The target is a DUF5658 domain-containing protein from a Patescibacteria bacterium. Its binding site is a largely hydrophobic helical surface bordered by polar loops.

Target sequence: MRRSLLFLAVCSALDELVTFRNLSVGGVEFNPRVDWLISVNPLLYPLFDAAIIAVAWRMDRFLTDRQVETWIIWTASGLVRLLCFTFSLFY

Starting minibinder, 63 residues: PPPEEEEEEEEEAITTPVTVFLLFSLNLAIPGGNEGVVEVVIDVVVESVERQLRRRYEERRRQ

In silico complex, binder last:
């Protein structure tokens, strides 16, 4: 598993964990799409994140076979998830 | 098909899944009202991919 893809996976997991931590202490989720997913079934949020990582892994293989460097894709996505995690952690 | 049309078809076959993935994953992750951020990130990443594909095509033409 490529380091940049691992970075995306870790950042996504952190953002997910802090979301559930906030809800467990009486906080709210500000993202209406995530809030809706959790309201339907709390497992849908982890499932969607796992599906995104699985798709990213397949796309990384697909793109690498075509000689496309993928690190910018996963690093940019991971940075977005890291910022979301930081926001949720402190606000 | 003409060589330019084949390049565009191959480029779309690679950039379209990337664009769809980024649209889905970023819109799921980013709170509403940040569509400009999503668009900027997608544009930067897709342009990087397109540059790589163009370099590869030009290198193959030189063989």
């Amino acid at each position: 598993m490529r380091r940049s893809l691992l970075f995306l996976a870790v950042c996504s997991a952190l953002d997910e964990l802090v979301t559930f931590r906030n809800l467990s202490v009486g906080g709210v989720e500000f993202n209406p799409r995530v809030d809706w997913l959790i309201s339907v079934n709390p497992l849908l949020y982890p499932l969607f994140d796992a599906a995104i990582i699985a798709v990213a892994w397949r796309m990384d293989r697909f793109l690498t076979d075509r000689q496309v460097e993928t690190w910018i894709i996963w690093t940019a996505s991971g940075l977005v998830r890291l910022l979301c995690f930081t926001f949720s952690l402190f606000y | 098909p003409p060589p330019e049309e084949e390049e565009e078809e191959e480029e779309e076959a690679i950039t379209t899944p990337v664009t769809v993935f980024l649209l889905f994953s970023l819109n799921l992750a980013i709170p509403g009202g940040n569509e400009g951020v999503v668009e900027v990130v997608i544009d930067v990443v897709v342009e990087s991919v397109e540059r790589q594909l163009r370099r590869r095509y030009e290198e193959r033409r030189r063989q």

The binder's first helix lies against target residues including F48, I52, M59 and V80, while its second meets the stretch from R66 to I73. All structures and binding effects described here are model predictions, not experimental findings. Each mutant is made from the current lead, initially the starting design, and its changes are kept only if it ranks higher.

With A29G and R56F, the binder's predicted affinity falls. At the end of the first helix, glycine gives up alanine's packing against target R81 and its backbone hydrogen bond to N31. In the second helix, phenylalanine rests against target R66 and Q67 but cannot replace arginine's hydrogen bond to the R66 backbone. Either loss could be responsible.

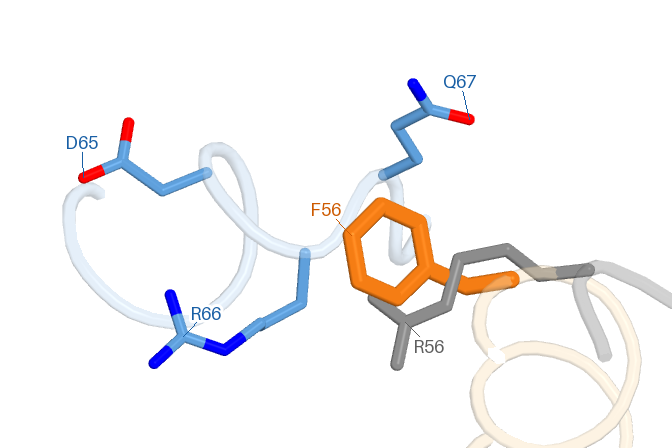
R56F beside target D65, R66 and Q67, with the old side chain gray, the new one orange and target residues blue. These views use one predicted model apiece and draw its polar contacts as dashes; a bond that most other predictions lack is treated as absent in the text.

The F21I and N27V mutant should bind far less avidly than the current lead. No reliable complex emerges. Binder F21 normally touches target I52, V55, A56, M59 and W74, a hollow that isoleucine may fill poorly, though valine might also disturb binder N27's backbone hydrogen bond to target R33.

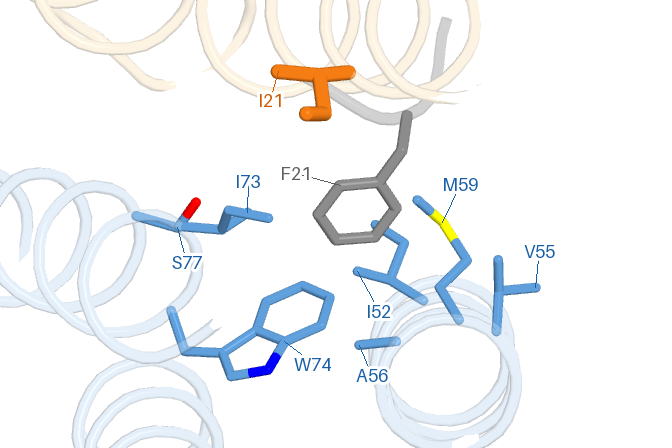
F21I overlaid on the earlier pose, among target residues including I52, M59 and W74.

The thing to know about A13E with N27D is that the pair leaves predicted binding about the same. These first-helix acids form salt bridges with target R66 and R33, respectively, while binder A29 loses its hydrogen bond to target N31. Gains and losses may cancel.

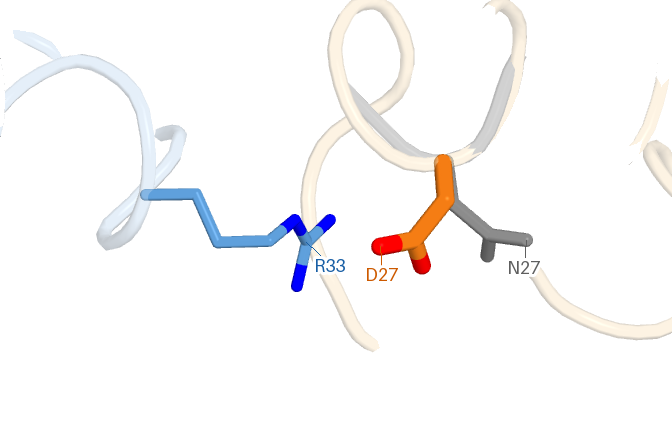
N27D beside target R33.

For F21L with Q52R, the computed call is strongly unfavorable. The binder cannot be placed with confidence. A smaller side chain again replaces the ring at position 21, but the mutant also removes the second-helix glutamine that bonds to the backbone of target E69, so the cause is uncertain.

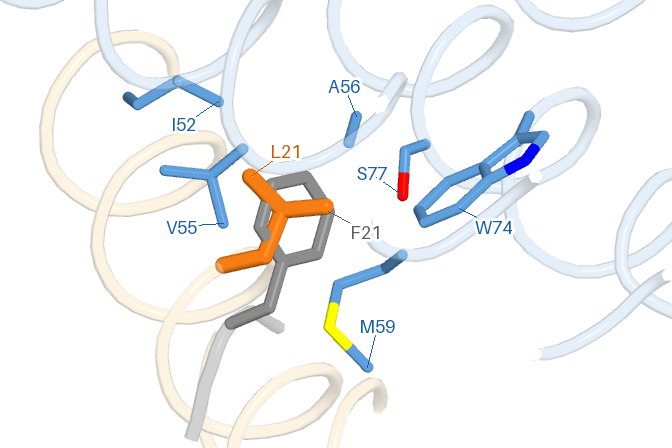
F21L among target residues including I52, M59 and W74.

Through F21W and L28F, predicted affinity rises, and this mutant becomes the current lead. Tryptophan keeps phenylalanine's partners, reaches target L8 and S77, and hydrogen-bonds to the I52 backbone. Binder F28 retains leucine's contacts with target N31 and F48 and adds V34, L37, Y45 and I52. Both larger side chains plausibly cover the hydrophobic surface more fully, though their contributions cannot be separated.

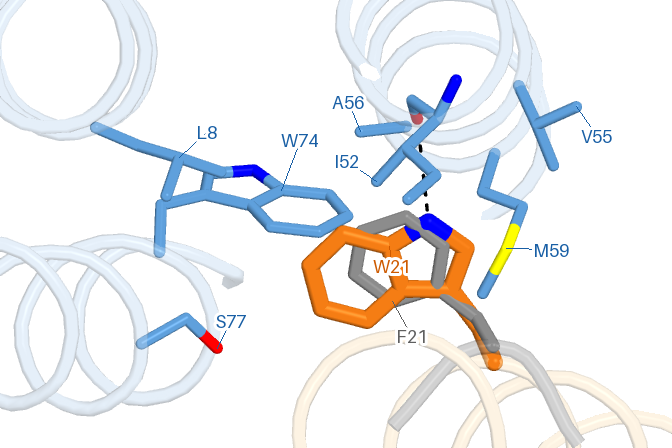
F21W among target residues including L8, I52, W74 and S77.

The E10K and F24Y mutant should bind much more weakly. Binder position 10 has no lasting target contact either way, while tyrosine loses phenylalanine's packing against target F48 and I52. Its hydroxyl may suit this oily patch poorly, although the charge reversal could also matter.

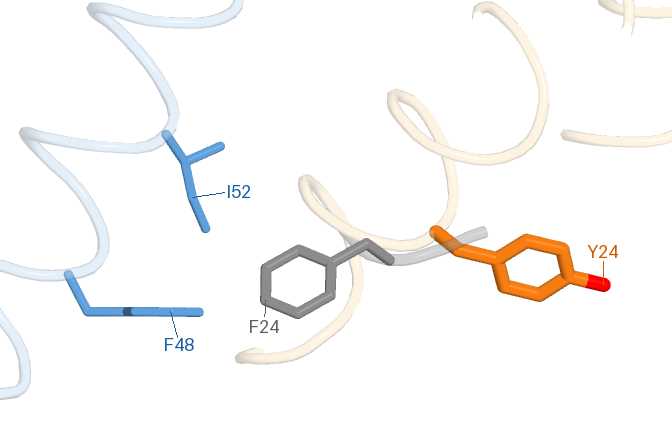
F24Y beside target F48 and I52.

What matters about F24Y with F28E is that the pair greatly weakens the modelled interaction. No dependable pose is found. Both changes put polar groups where binder phenylalanines meet target F48 and I52, and burying such groups is usually costly.

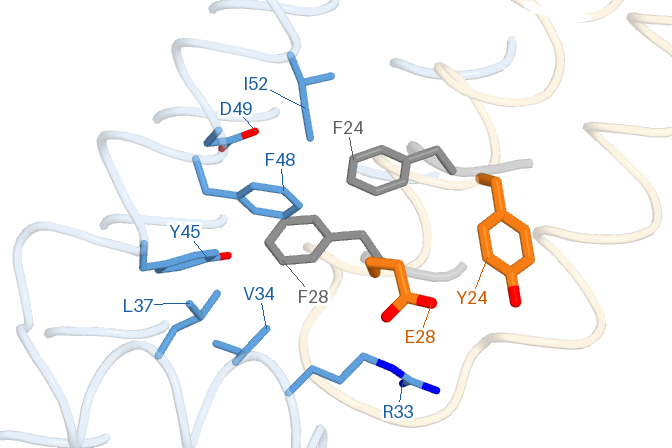
F28E and F24Y near target residues including Y45, F48, D49 and I52.

The prediction for F24N with L26F is unfavorable. In the first helix, F26 keeps leucine's contact with target V80 and adds S77, but N24 lets go of target F48 and I52. That lost hydrophobic packing probably outweighs any gain.

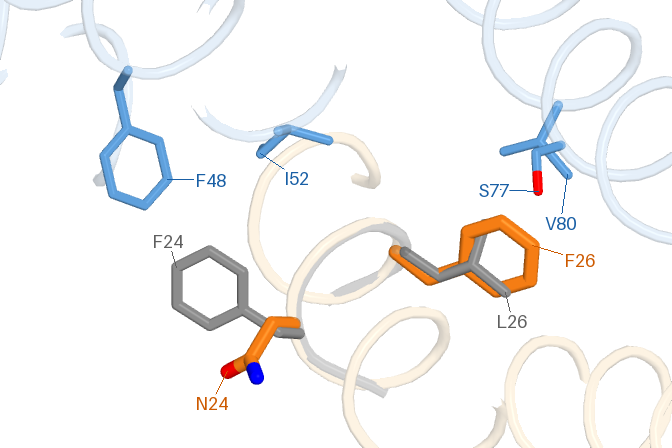
L26F and F24N with target F48, I52, S77 and V80.

When the binder takes on V18D and L22V, its predicted affinity drops sharply. The model finds no convincing complex. Binder V18 normally nestles against target M59, L63 and I73, an unwelcoming place for a charge. Since binder L22 only grazes the target, aspartate is the likelier cause.

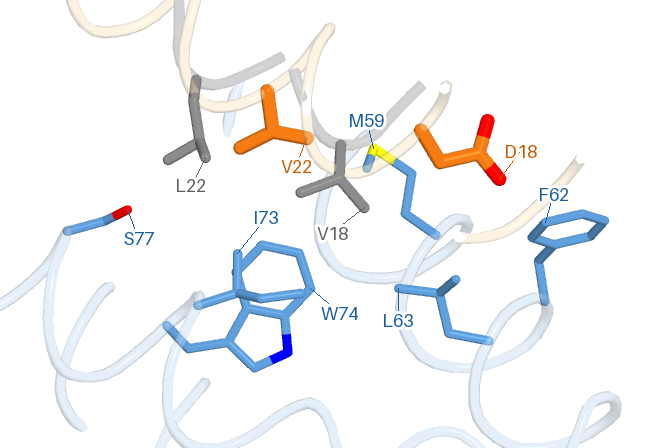
V18D and L22V overlaid on the earlier pose, near target residues including M59, L63 and I73.

The F28E and G32N mutant should bind less avidly than the current lead. Glutamate still touches target F48 and I52 and gains a salt bridge with R81, but it abandons V34, L37 and Y45 and sits near the like-charged D49. The bridge seems a poor trade for the ring. In the binder's loop, position 32 only brushes the target before and after.

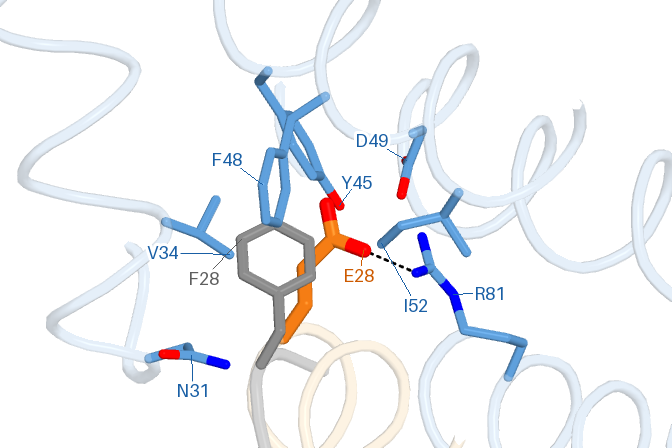
F28E among target residues including F48, D49, I52 and R81.

The point about S25E with R60W is that the pair strengthens the predicted interaction, and both changes join the current lead. In the first helix, a serine that skims target I52 becomes a glutamate paired with R81, despite the nearby D49. Near the binder's C-terminus, W60 makes no persistent contact, so the salt bridge is the more plausible explanation, though it is not tested alone.

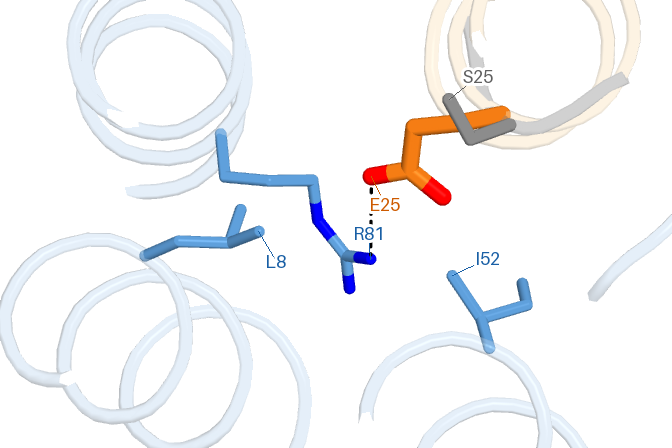
S25E with target L8, I52 and R81.

For R56Y with Y57F, the computed verdict is strongly unfavorable. Binder Y56 leans on target Q67 in place of arginine's hydrogen bond to the R66 backbone. Binder position 57 has no stable contact in either form, which points toward the lost arginine.

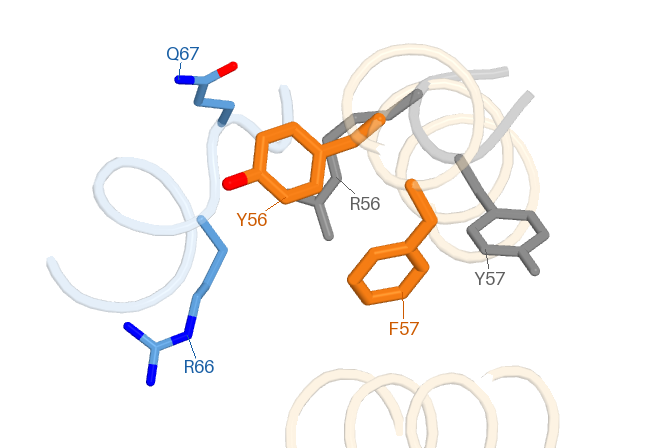
R56Y and Y57F near target R66 and Q67.

With S48F and R56F in the second helix, predicted affinity falls steeply. The new rings settle against target I72 and Q67, respectively, but the bond to the R66 backbone disappears, as do binder F28's contacts with target R33. Added packing apparently does not compensate.

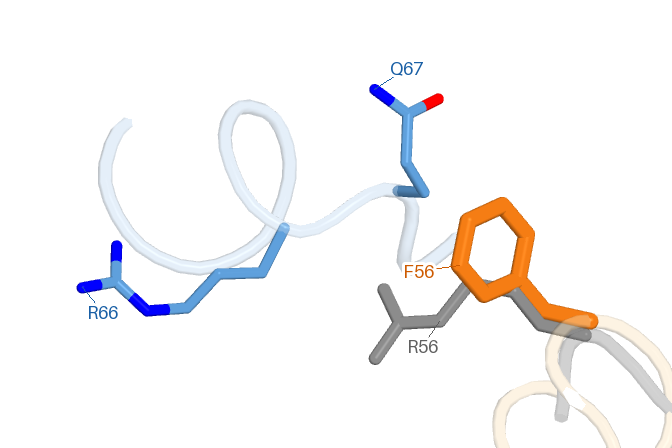
R56F beside target R66 and Q67.

The L26V and A29G mutant should bind far less avidly. The shorter valine no longer reaches target V80, and glycine loses the hydrogen bond to N31 and most contact with R81. Both residues also favor helices less than those they replace, which may loosen the end of the binder's first helix.

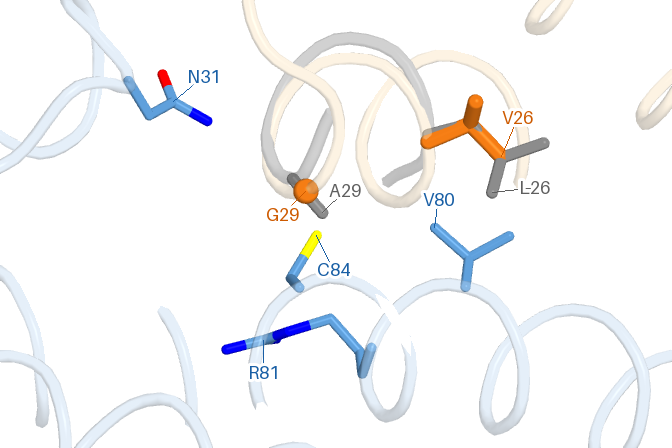
A29G and L26V with target N31, V80, R81 and C84.

The thing to know about F24L with V45A is that predicted binding hardly moves, so neither is kept. Leucine holds target I52 but loses F48, while alanine, in the second helix, holds I73 but loses I72. Binder V44 picks up target I72, which may help these smaller, still nonpolar residues suffice.

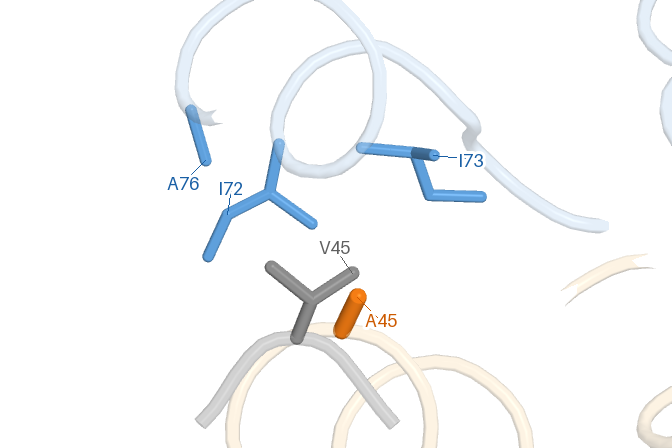
V45A beside target I72, I73 and A76.

For P1S with I42T, the computed call is favorable, and both changes enter the current lead. Neither the binder's N-terminal residue nor position 42 in its second helix touches the target consistently, before or after. The contacts do not explain this gain.

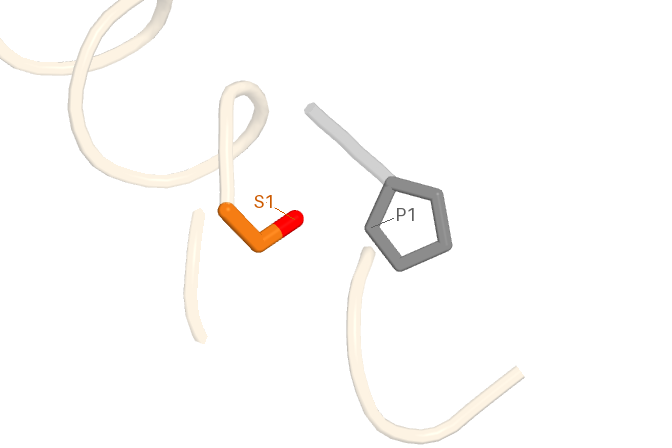
P1S, with the old binder overlaid on the new pose and no target residue near enough to draw.

Modified through G32A and R56Y, the binder loses much of its predicted affinity. The loop alanine only grazes target P32, much as glycine grazes R33. Tyrosine lies against target R66 and Q67 without arginine's hydrogen bond, again suggesting that a ring is a poor substitute.

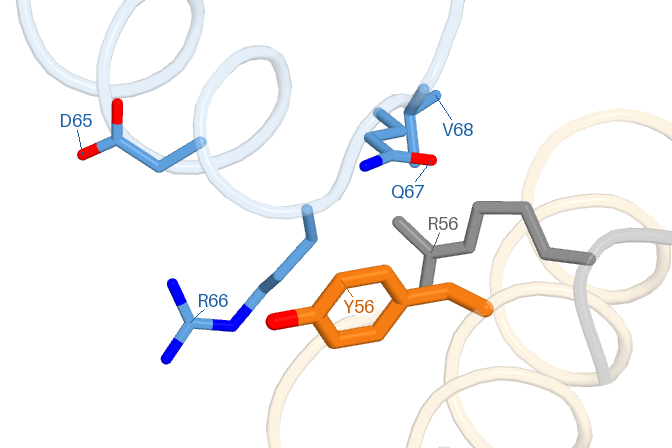
R56Y with target D65, R66, Q67 and V68.

The P17L and R56Y mutant should bind far less avidly than the current lead. In the first helix, leucine turns proline's glancing contact with target M59 into packing, and binder E10 gains a salt bridge with target R66. Yet tyrosine again forfeits the bond to the R66 backbone, a loss shared by every aromatic replacement at binder position 56.

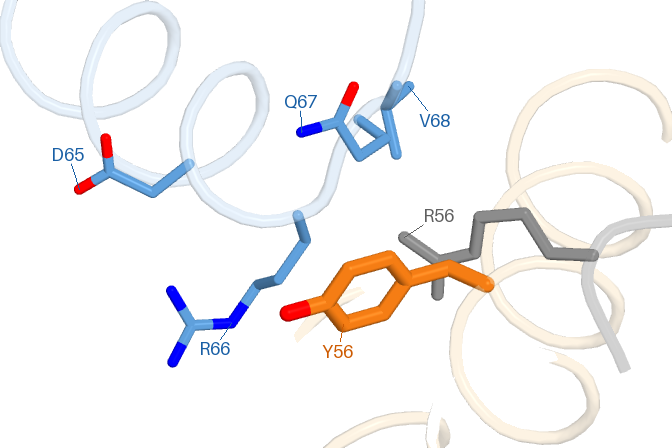
R56Y beside target residues D65 through V68.

The best design overall carries P1S, F21W, S25E, L28F, I42T and R60W. It ranks far above the starting design in predicted binding, and its interface is modelled with confidence.

Final sequence: SPPEEEEEEEEEAITTPVTVWLLFELNFAIPGGNEGVVEVVTDVVVESVERQLRRRYEEWRRQ

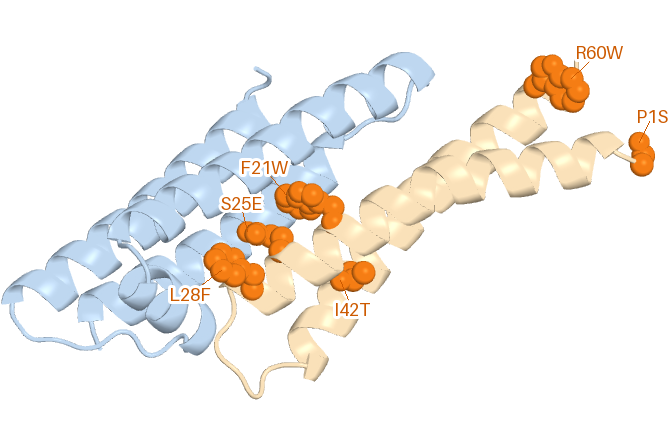
The final complex, with the target pale blue, the binder pale orange and side chains that differ from the start as orange spheres.

Against this target, the predictions favor a hydrophobic first helix with large aromatics at binder positions 21 and 28: tryptophan among target I52, M59 and W74, and phenylalanine against V34, L37, Y45 and F48. Around them, they favor keeping binder V18, L26 and A29, with a nonpolar phenylalanine or leucine at 24. The preferred polar links are binder E25 to target R81, binder Q52 and R56 to the backbones of target E69 and R66, and backbone hydrogen bonds from binder residues 27 to 30 to target N31 and R33.

The predictions argue against smaller aliphatics at binder position 21, acids at 18 or 28, polar groups at 24, glycine at 29 and aromatics at 56. Because the changes all come in pairs, these preferences are inferences, firmest where different mutants agree.